# Antibody recognition of an Ig-like domain

The target is an Ig-like domain-containing protein from Bilateria. Its binding site combines hydrophobic strand residues with neighbouring loops that carry several basic side chains.

Target sequence: MTAGFLHFSILFGVLSVCSGSRLRQEDSPPRIVEHPSDLIVSKGEPATLNCKAEGRPTPTVEWYKDGERVETDKEDPRSHRMLLPTGSLFFLRIVHGRKSKPDEGVYVCVARNYLGEAVSHNASLEVASKCSLSL

Starting antibody Fv: VH: QVQLVQSGAEVKKPGASVKVSCKASGYTSNKYQNNWMRQAPGQGLEWMGWIFSTTLLTTYADKFQGRVTFTLDTSISTAYMELSRLRSDDTAVYYCARIPFDSLGIWAITIWGQGTLVTVSS VL: DVVMTQSPLSLPVTLGQPASISCRSSQSLVDEDGDNLLHWYLQKPGQSPQLLIYEASNRFSGVPDRFSGSGSGTDFTLKISRVEAEDVGVYYCMQNLFIPYTFGQGTKLEIK

Predicted structure:
Amino acid sequence: MTAGFLHFSILFGVLSVCSGSRLRQEDSPPRIVEHPSDLIVSKGEPATLNCKAEGRPTPTVEWYKDGERVETDKEDPRSHRMLLPTGSLFFLRIVHGRKSKPDEGVYVCVARNYLGEAVSHNASLEVASKCSLSL
Amino acid sequence: QVQLVQSGAEVKKPGASVKVSCKASGYTSNKYQNNWMRQAPGQGLEWMGWIFSTTLLTTYADKFQGRVTFTLDTSISTAYMELSRLRSDDTAVYYCARIPFDSLGIWAITIWGQGTLVTVSS
Amino acid sequence: DVVMTQSPLSLPVTLGQPASISCRSSQSLVDEDGDNLLHWYLQKPGQSPQLLIYEASNRFSGVPDRFSGSGSGTDFTLKISRVEAEDVGVYYCMQNLFIPYTFGQGTKLEIK
């Protein structure tokens, strides 16, 4: 009951409240410390878009392509895109066809914890097709 | 020409572990997906999982999750598969096999090791 | 898991005659770019498997032209136009679009 009114008792009660606030001051919002870079890649090869974030608690990372969230669920049997423990986006193989270009686009990584979010620079992924030039 | 050479046959007791090695020889890309399969006597092929040379990311088939570990030592071009808590139904030939990321662009396993017989018996 | 079903499981063939092996998958094997991630392997007696056909219809380097693959989606066929003695072994279809990667049960081709 140091709720703080007898001036010294109030100060003691205020210090107790400050102690509670101090326990949260060790946490920090996310920061992107390594941004993804533009890539030119070949169909059928693996590729990685780098992203590294720092923060306390350790941020979770998600990726967006052209404004839509990139699915990286490890339990999805169809996924050819995987989130690495570092936060980077790994493509097992780049998928690129004449009618469907699912991997080509503009990517950002977003790091989140309860204190906020951080968004990377844009990175374009462009696919060079070998099949269209064969002869 | 790339060859995958696996370690020799092993006889193990139930409850033991086995570690099979798989060394690449010849010129090879340093970018590949290394797969492990097994084949019980008189049975078909069963996929166990893969490891990527670039990221060291692993995936294991559910039935082996928690018992199998894949590692790579890229300095000697060698992949390892360790299977623990062996049972008699783990008796099989174990294969390493690779999807190389080369100029051919083929997303299929094109290179197989010779296989390693592991016999689990009391 | 994607189930791969081969037919027949045993295939006795007279030398010089054609052979055909069917493979069905429980899910479509067409990826987002239209490729079929279905492959055919031959395991000769006492040997490791070897790739014959990749992505449903493409012959791998060094594979004789009497081997051909066809099909799309869930139904695939391997054909041998004229069976030779060296073709004896077990044929597997295999998919690597979905994790886990899965094989058919195998088709044992033998000369009668």

Numbering is sequential along each chain; binder residues are marked VH or VL, and unmarked residues belong to the target. All structures and binding outcomes here are computed predictions, with no affinity measurement behind them.

Initially, VH Trp50, VH Phe52, VH Thr55 and VH Leu57 cover a patch formed by Met82, Leu84, Phe90 and Leu92, while aspartates in CDR-L1 pair with Lys43 and Arg93. Each design is made from, and compared with, the best so far, called the incumbent.

## 1. VH p.Phe52Arg/p.Leu57His

VH p.Phe52Arg/p.Leu57His is predicted to weaken binding greatly. In the incumbent, the phenylalanine rests on Phe90 and Leu92, and the leucine on Met82, Leu84 and Phe90. The variant cannot be placed reliably. Polar replacements probably suit this hydrophobic patch poorly, though neither edit can be blamed alone.

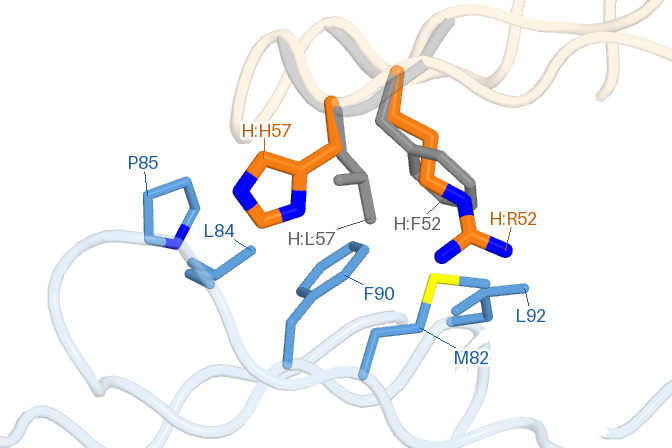
VH p.Phe52Arg/p.Leu57His is overlaid on the incumbent's pose, with old side chains gray, new ones orange, and target Met82, Leu84, Pro85, Phe90 and Leu92 blue. Dashes in these pictures mark polar contacts in a single prediction; some don't hold up in repeat predictions, and the text doesn't count them.

## 2. VL p.Asp35Asn

VL p.Asp35Asn is predicted to weaken binding. The aspartate forms a salt bridge with Lys43, which a neutral amide cannot reproduce. With no dependable pose for the variant, the cause remains uncertain.

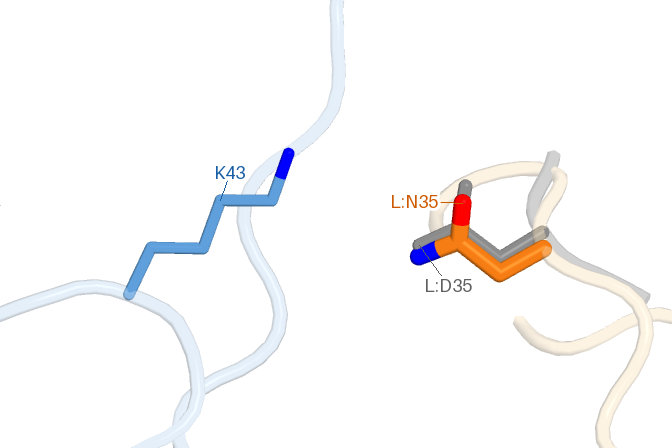
VL p.Asp35Asn is shown with Lys43.

## 3. VH p.Phe52Tyr

VH p.Phe52Tyr is predicted to strengthen binding and is carried forward. The ring keeps Phe90 and Leu92, reaches Pro46 and adds a hydrogen bond to the Leu92 backbone. Tyrosine seems to supply a polar anchor without sacrificing aromatic packing. Among other changes, VH Lys31 pairs with Glu45, while VL Asp35 loses its bridge to Lys43, suggesting that bridge is not indispensable.

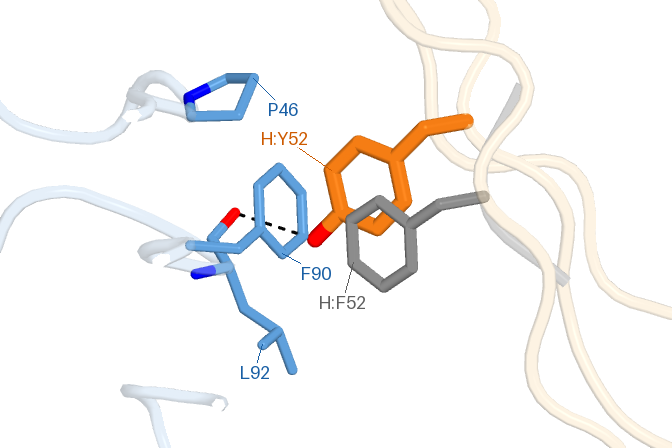
VH p.Phe52Tyr is shown with Pro46, Phe90 and Leu92.

## 4. VH p.Leu57Trp

Binding is predicted to weaken with VH p.Leu57Trp. Tryptophan retains Leu84 and Phe90 and adds Pro85, but VL Leu97 loses a backbone hydrogen bond to Ser79. The extra bulk may disturb the fit elsewhere.

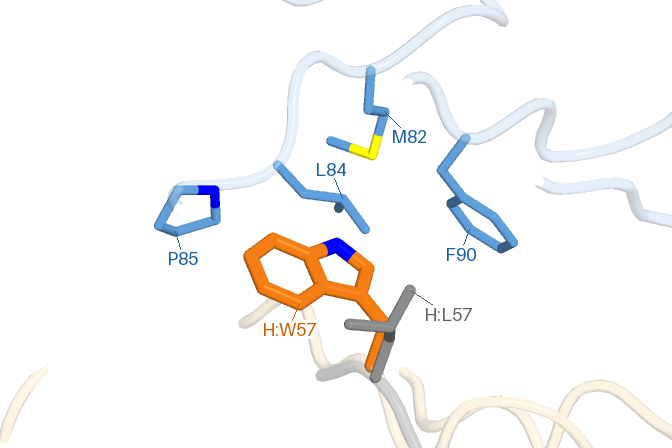
VH p.Leu57Trp is shown with Met82, Leu84, Pro85 and Phe90.

## 5. VH p.Tyr52Asp

VH p.Tyr52Asp is predicted to weaken binding severely. No reliable pose emerges. Aspartate lacks the ring that covers Pro46, Phe90 and Leu92, and burying its charge there would probably be costly.

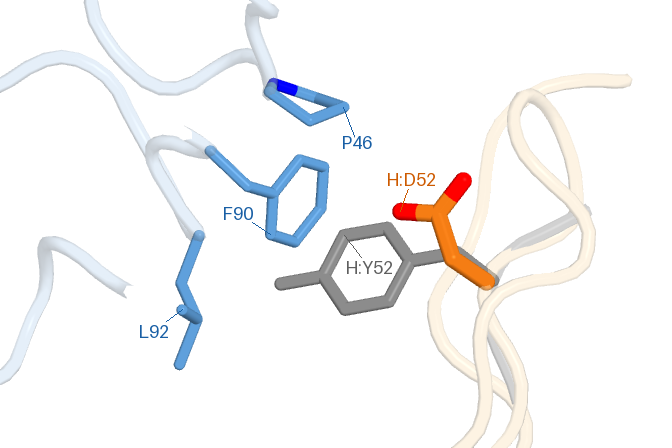
VH p.Tyr52Asp is overlaid on the incumbent's pose beside Pro46, Phe90 and Leu92.

## 6. VL p.Asp31Asn

With VL p.Asp31Asn, binding is predicted to weaken sharply. The salt bridge to Arg93 disappears, asparagine finds no lasting partner, and the pose shifts. Because the two side chains are similar in size, charge is the likely difference.

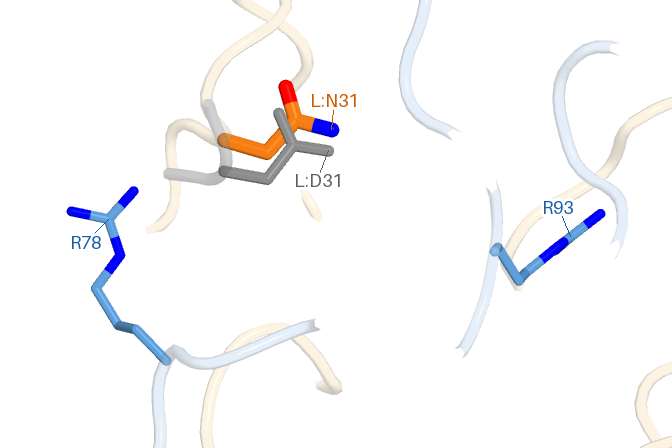
VL p.Asp31Asn is shown with Arg78 and Arg93.

## 7. VL p.Asp31Trp

VL p.Asp31Trp is predicted to weaken binding. In a shifted pose, tryptophan lies against Arg78, His80 and Val95. This added packing apparently does not repay the lost salt bridge to Arg93.

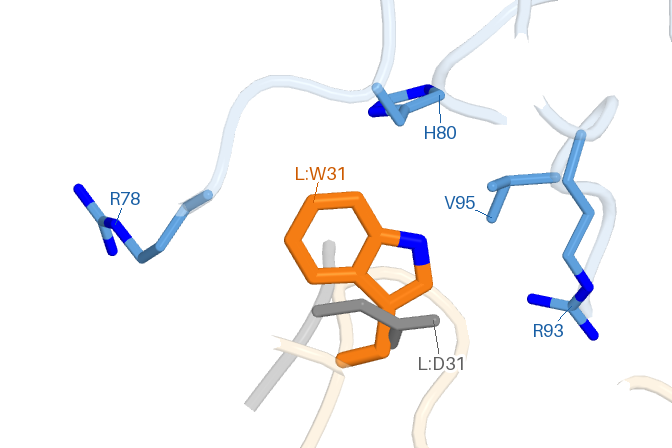
VL p.Asp31Trp is shown with Arg78, His80, Arg93 and Val95.

## 8. VH p.Trp107Phe

VH p.Trp107Phe is predicted to strengthen binding and joins VH Tyr52 in the incumbent. The smaller ring gives up Leu92 but stays against Arg93. As the pose shifts, VH Thr55 regains Phe90 and VH Leu57 regains Met82, although some VL contacts are lost. Less bulk here may let CDR-H2 settle better onto the hydrophobic patch.

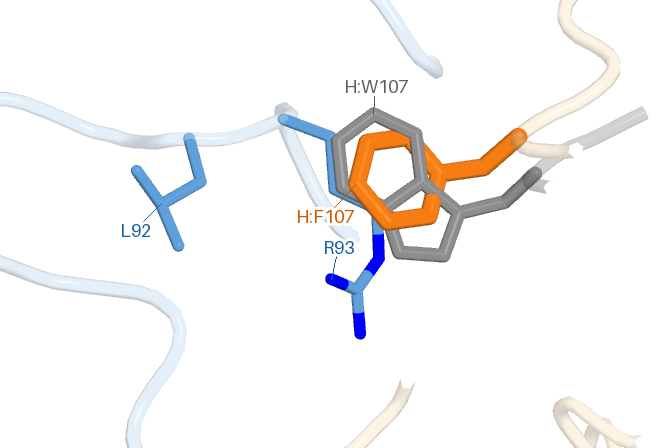
VH p.Trp107Phe is shown with Leu92 and Arg93.

## 9. VL p.Asp31Asn

On the new incumbent, VL p.Asp31Asn is again predicted to weaken binding, though less steeply. The salt bridge to Arg93 dwindles to a glancing contact, reinforcing the case for a negative charge here.

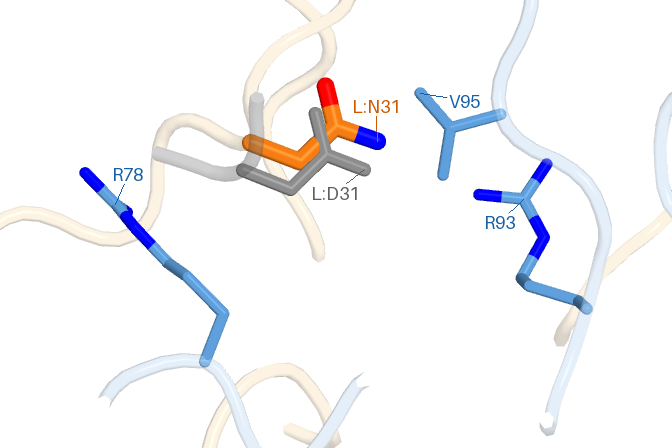
VL p.Asp31Asn is shown with Arg78, Arg93 and Val95.

## 10. VH p.Thr54Asp

VH p.Thr54Asp is predicted to leave binding essentially unchanged and is not kept. Both residues only graze Pro46 and Phe90, so the new charge can probably remain in water at the interface rim.

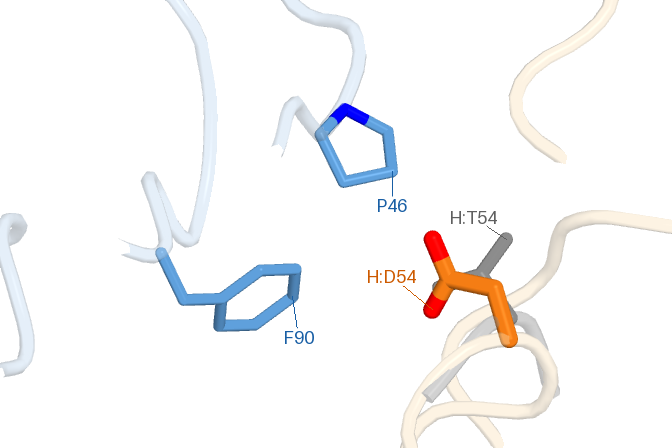
VH p.Thr54Asp is shown with Pro46 and Phe90.

## 11. VH p.Leu57Trp/p.Phe107Gln

The pair VH p.Leu57Trp/p.Phe107Gln is predicted to weaken binding greatly. Tryptophan covers Met82, Leu84 and Phe90 as leucine does. Glutamine touches Gly44 and replaces aromatic packing against Arg93 with a hydrogen bond. Meanwhile, VL Glu32 loses a salt bridge to Arg81 and a backbone hydrogen bond to Ser100. Design 4 makes the tryptophan suspect, but each edit's share here is unresolved.

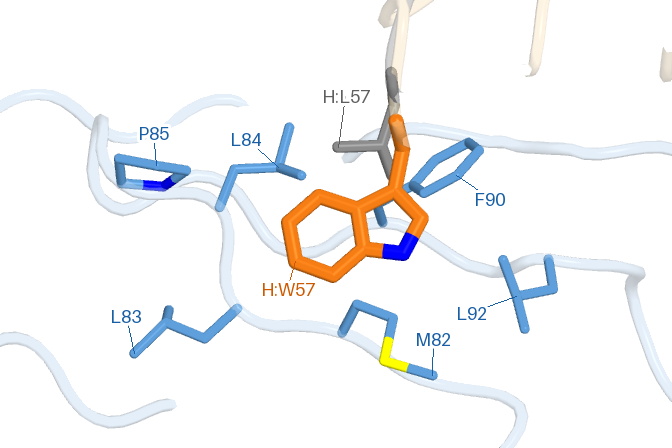
VH p.Leu57Trp is shown with Met82, Leu84, Phe90 and neighbouring target residues.

## 12. VH p.Thr54Ile

Binding is predicted to weaken with VH p.Thr54Ile. Threonine's faint contacts with Pro46 and Phe90 give way to no persistent contact, and nearby VH Tyr52 loses both its packing and its hydrogen bond with Leu92. The larger side chain may act indirectly, by unsettling the loop.

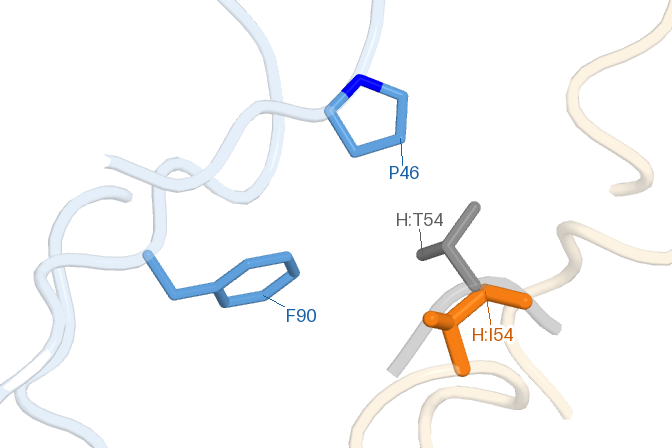
VH p.Thr54Ile is shown with Pro46 and Phe90.

## 13. VL p.Ile99Asn

VL p.Ile99Asn leaves predicted binding about level, and the incumbent stands. Isoleucine only brushes Pro77 and Leu92, and asparagine brushes Pro77 alone, so this side chain seems to contribute little.

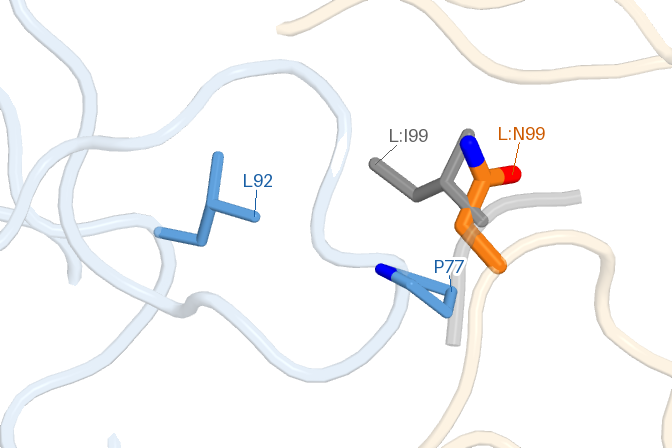
VL p.Ile99Asn is shown with Pro77 and Leu92.

## 14. VH p.Ser103Val/VL p.Leu37Arg

VH p.Ser103Val/VL p.Leu37Arg is predicted to weaken binding. Valine loses serine's marginal contact with Lys130. Arginine brings a positive charge close to Arg93, which leucine only skims. Repulsion is a plausible cause, although neither edit is tested separately.

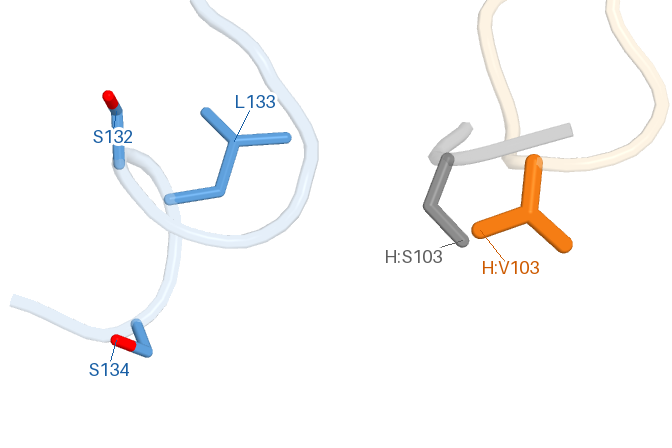
VH p.Ser103Val is shown with Ser132, Leu133 and Ser134.

## 15. VH p.Thr55Leu/VL p.Asp33Tyr

With VH p.Thr55Leu/VL p.Asp33Tyr, binding is predicted to weaken severely. Leucine meets Thr48 instead of Phe90, and VH Leu57 loses Met82. Where aspartate lies against Val95 and His96, tyrosine contacts His80, Val95 and Pro102, hydrogen-bonding to His80. Adjacent VL Glu32 loses its backbone bond to Ser100. Either enlargement could be displacing useful contacts.

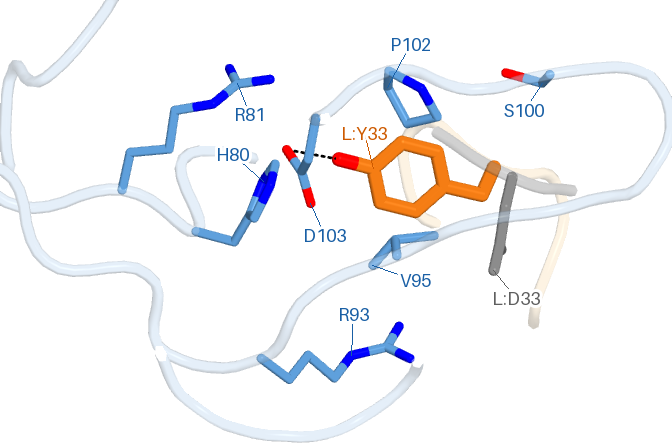
VL p.Asp33Tyr is shown with His80, Val95, Ser100, Pro102 and neighbouring target residues.

## 16. VH p.Lys31Gln/VL p.Asp31Glu

VH p.Lys31Gln/VL p.Asp31Glu is predicted to strengthen binding, and both edits are kept. The lysine has no stable partner in the incumbent, and glutamine only grazes Pro46. Glutamate, one methylene longer than aspartate, preserves the Arg93 salt bridge, adds another to Arg78 and rests against Val95. VL Val30 and VL Leu97 also engage Arg78, while VL Glu32 loses Arg81. The contacts suggest a benefit from longer reach, but the gain can be assigned only to the pair.

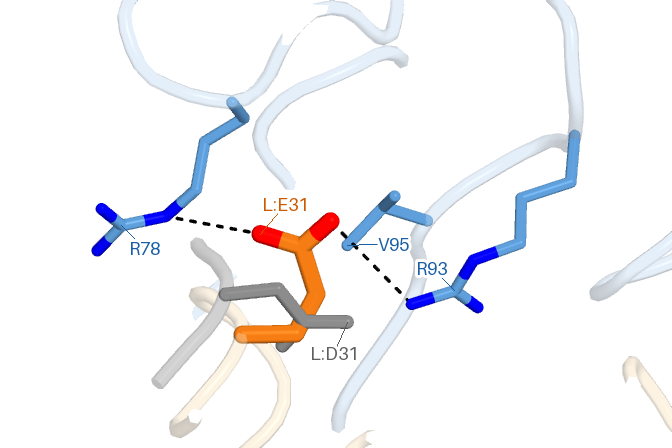
VL p.Asp31Glu is shown with Arg78, Arg93 and Val95.

## What the target asks of a binder

Design 16 ranks best overall. It carries VH p.Lys31Gln/p.Phe52Tyr/p.Trp107Phe and VL p.Asp31Glu, which together are predicted to strengthen binding greatly over the start, with a confidently modelled interface.

Final Fv: VH: QVQLVQSGAEVKKPGASVKVSCKASGYTSNQYQNNWMRQAPGQGLEWMGWIYSTTLLTTYADKFQGRVTFTLDTSISTAYMELSRLRSDDTAVYYCARIPFDSLGIFAITIWGQGTLVTVSS VL: DVVMTQSPLSLPVTLGQPASISCRSSQSLVEEDGDNLLHWYLQKPGQSPQLLIYEASNRFSGVPDRFSGSGSGTDFTLKISRVEAEDVGVYYCMQNLFIPYTFGQGTKLEIK

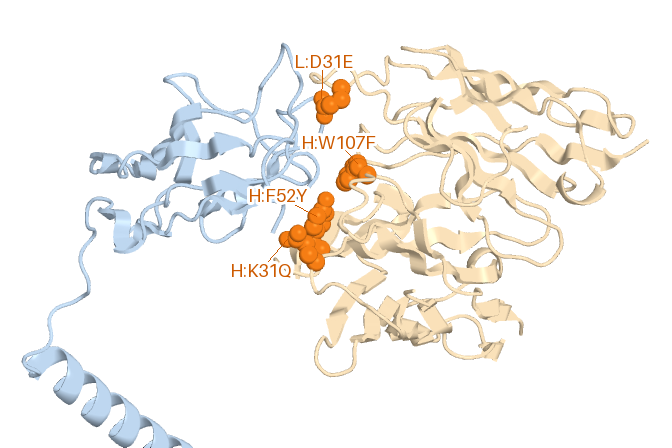
The final complex shows the target in pale blue, the binder in pale orange, and side chains that differ from the start as orange spheres.

On the hydrophobic patch, the predictions favor well-fitted packing. VH Trp50 covers Met82 and Leu92, VH Thr55 and VH Leu57 share Leu84 and Phe90, and VH Phe101 meets nearby Pro46. Tyrosine is preferred at VH 52, where it combines a ring with a hydrogen bond to the target backbone. At VH 107, phenylalanine against Arg93 fares better than tryptophan.

Opposite the basic loops, the predictions favor an acidic CDR-L1. The clearest need is a carboxylate at VL 31 facing Arg93, supported in the final model by VL Asp33 and VL Asp35, which both pair with Lys43.

They disfavor charge at VH 52, tryptophan at VH 57, isoleucine at VH 54, neutral replacements at VL 31 or VL 35 and, less certainly, positive charge at VL 37. Aspartate at VH 54 and asparagine at VL 99 are tolerated without predicted gain.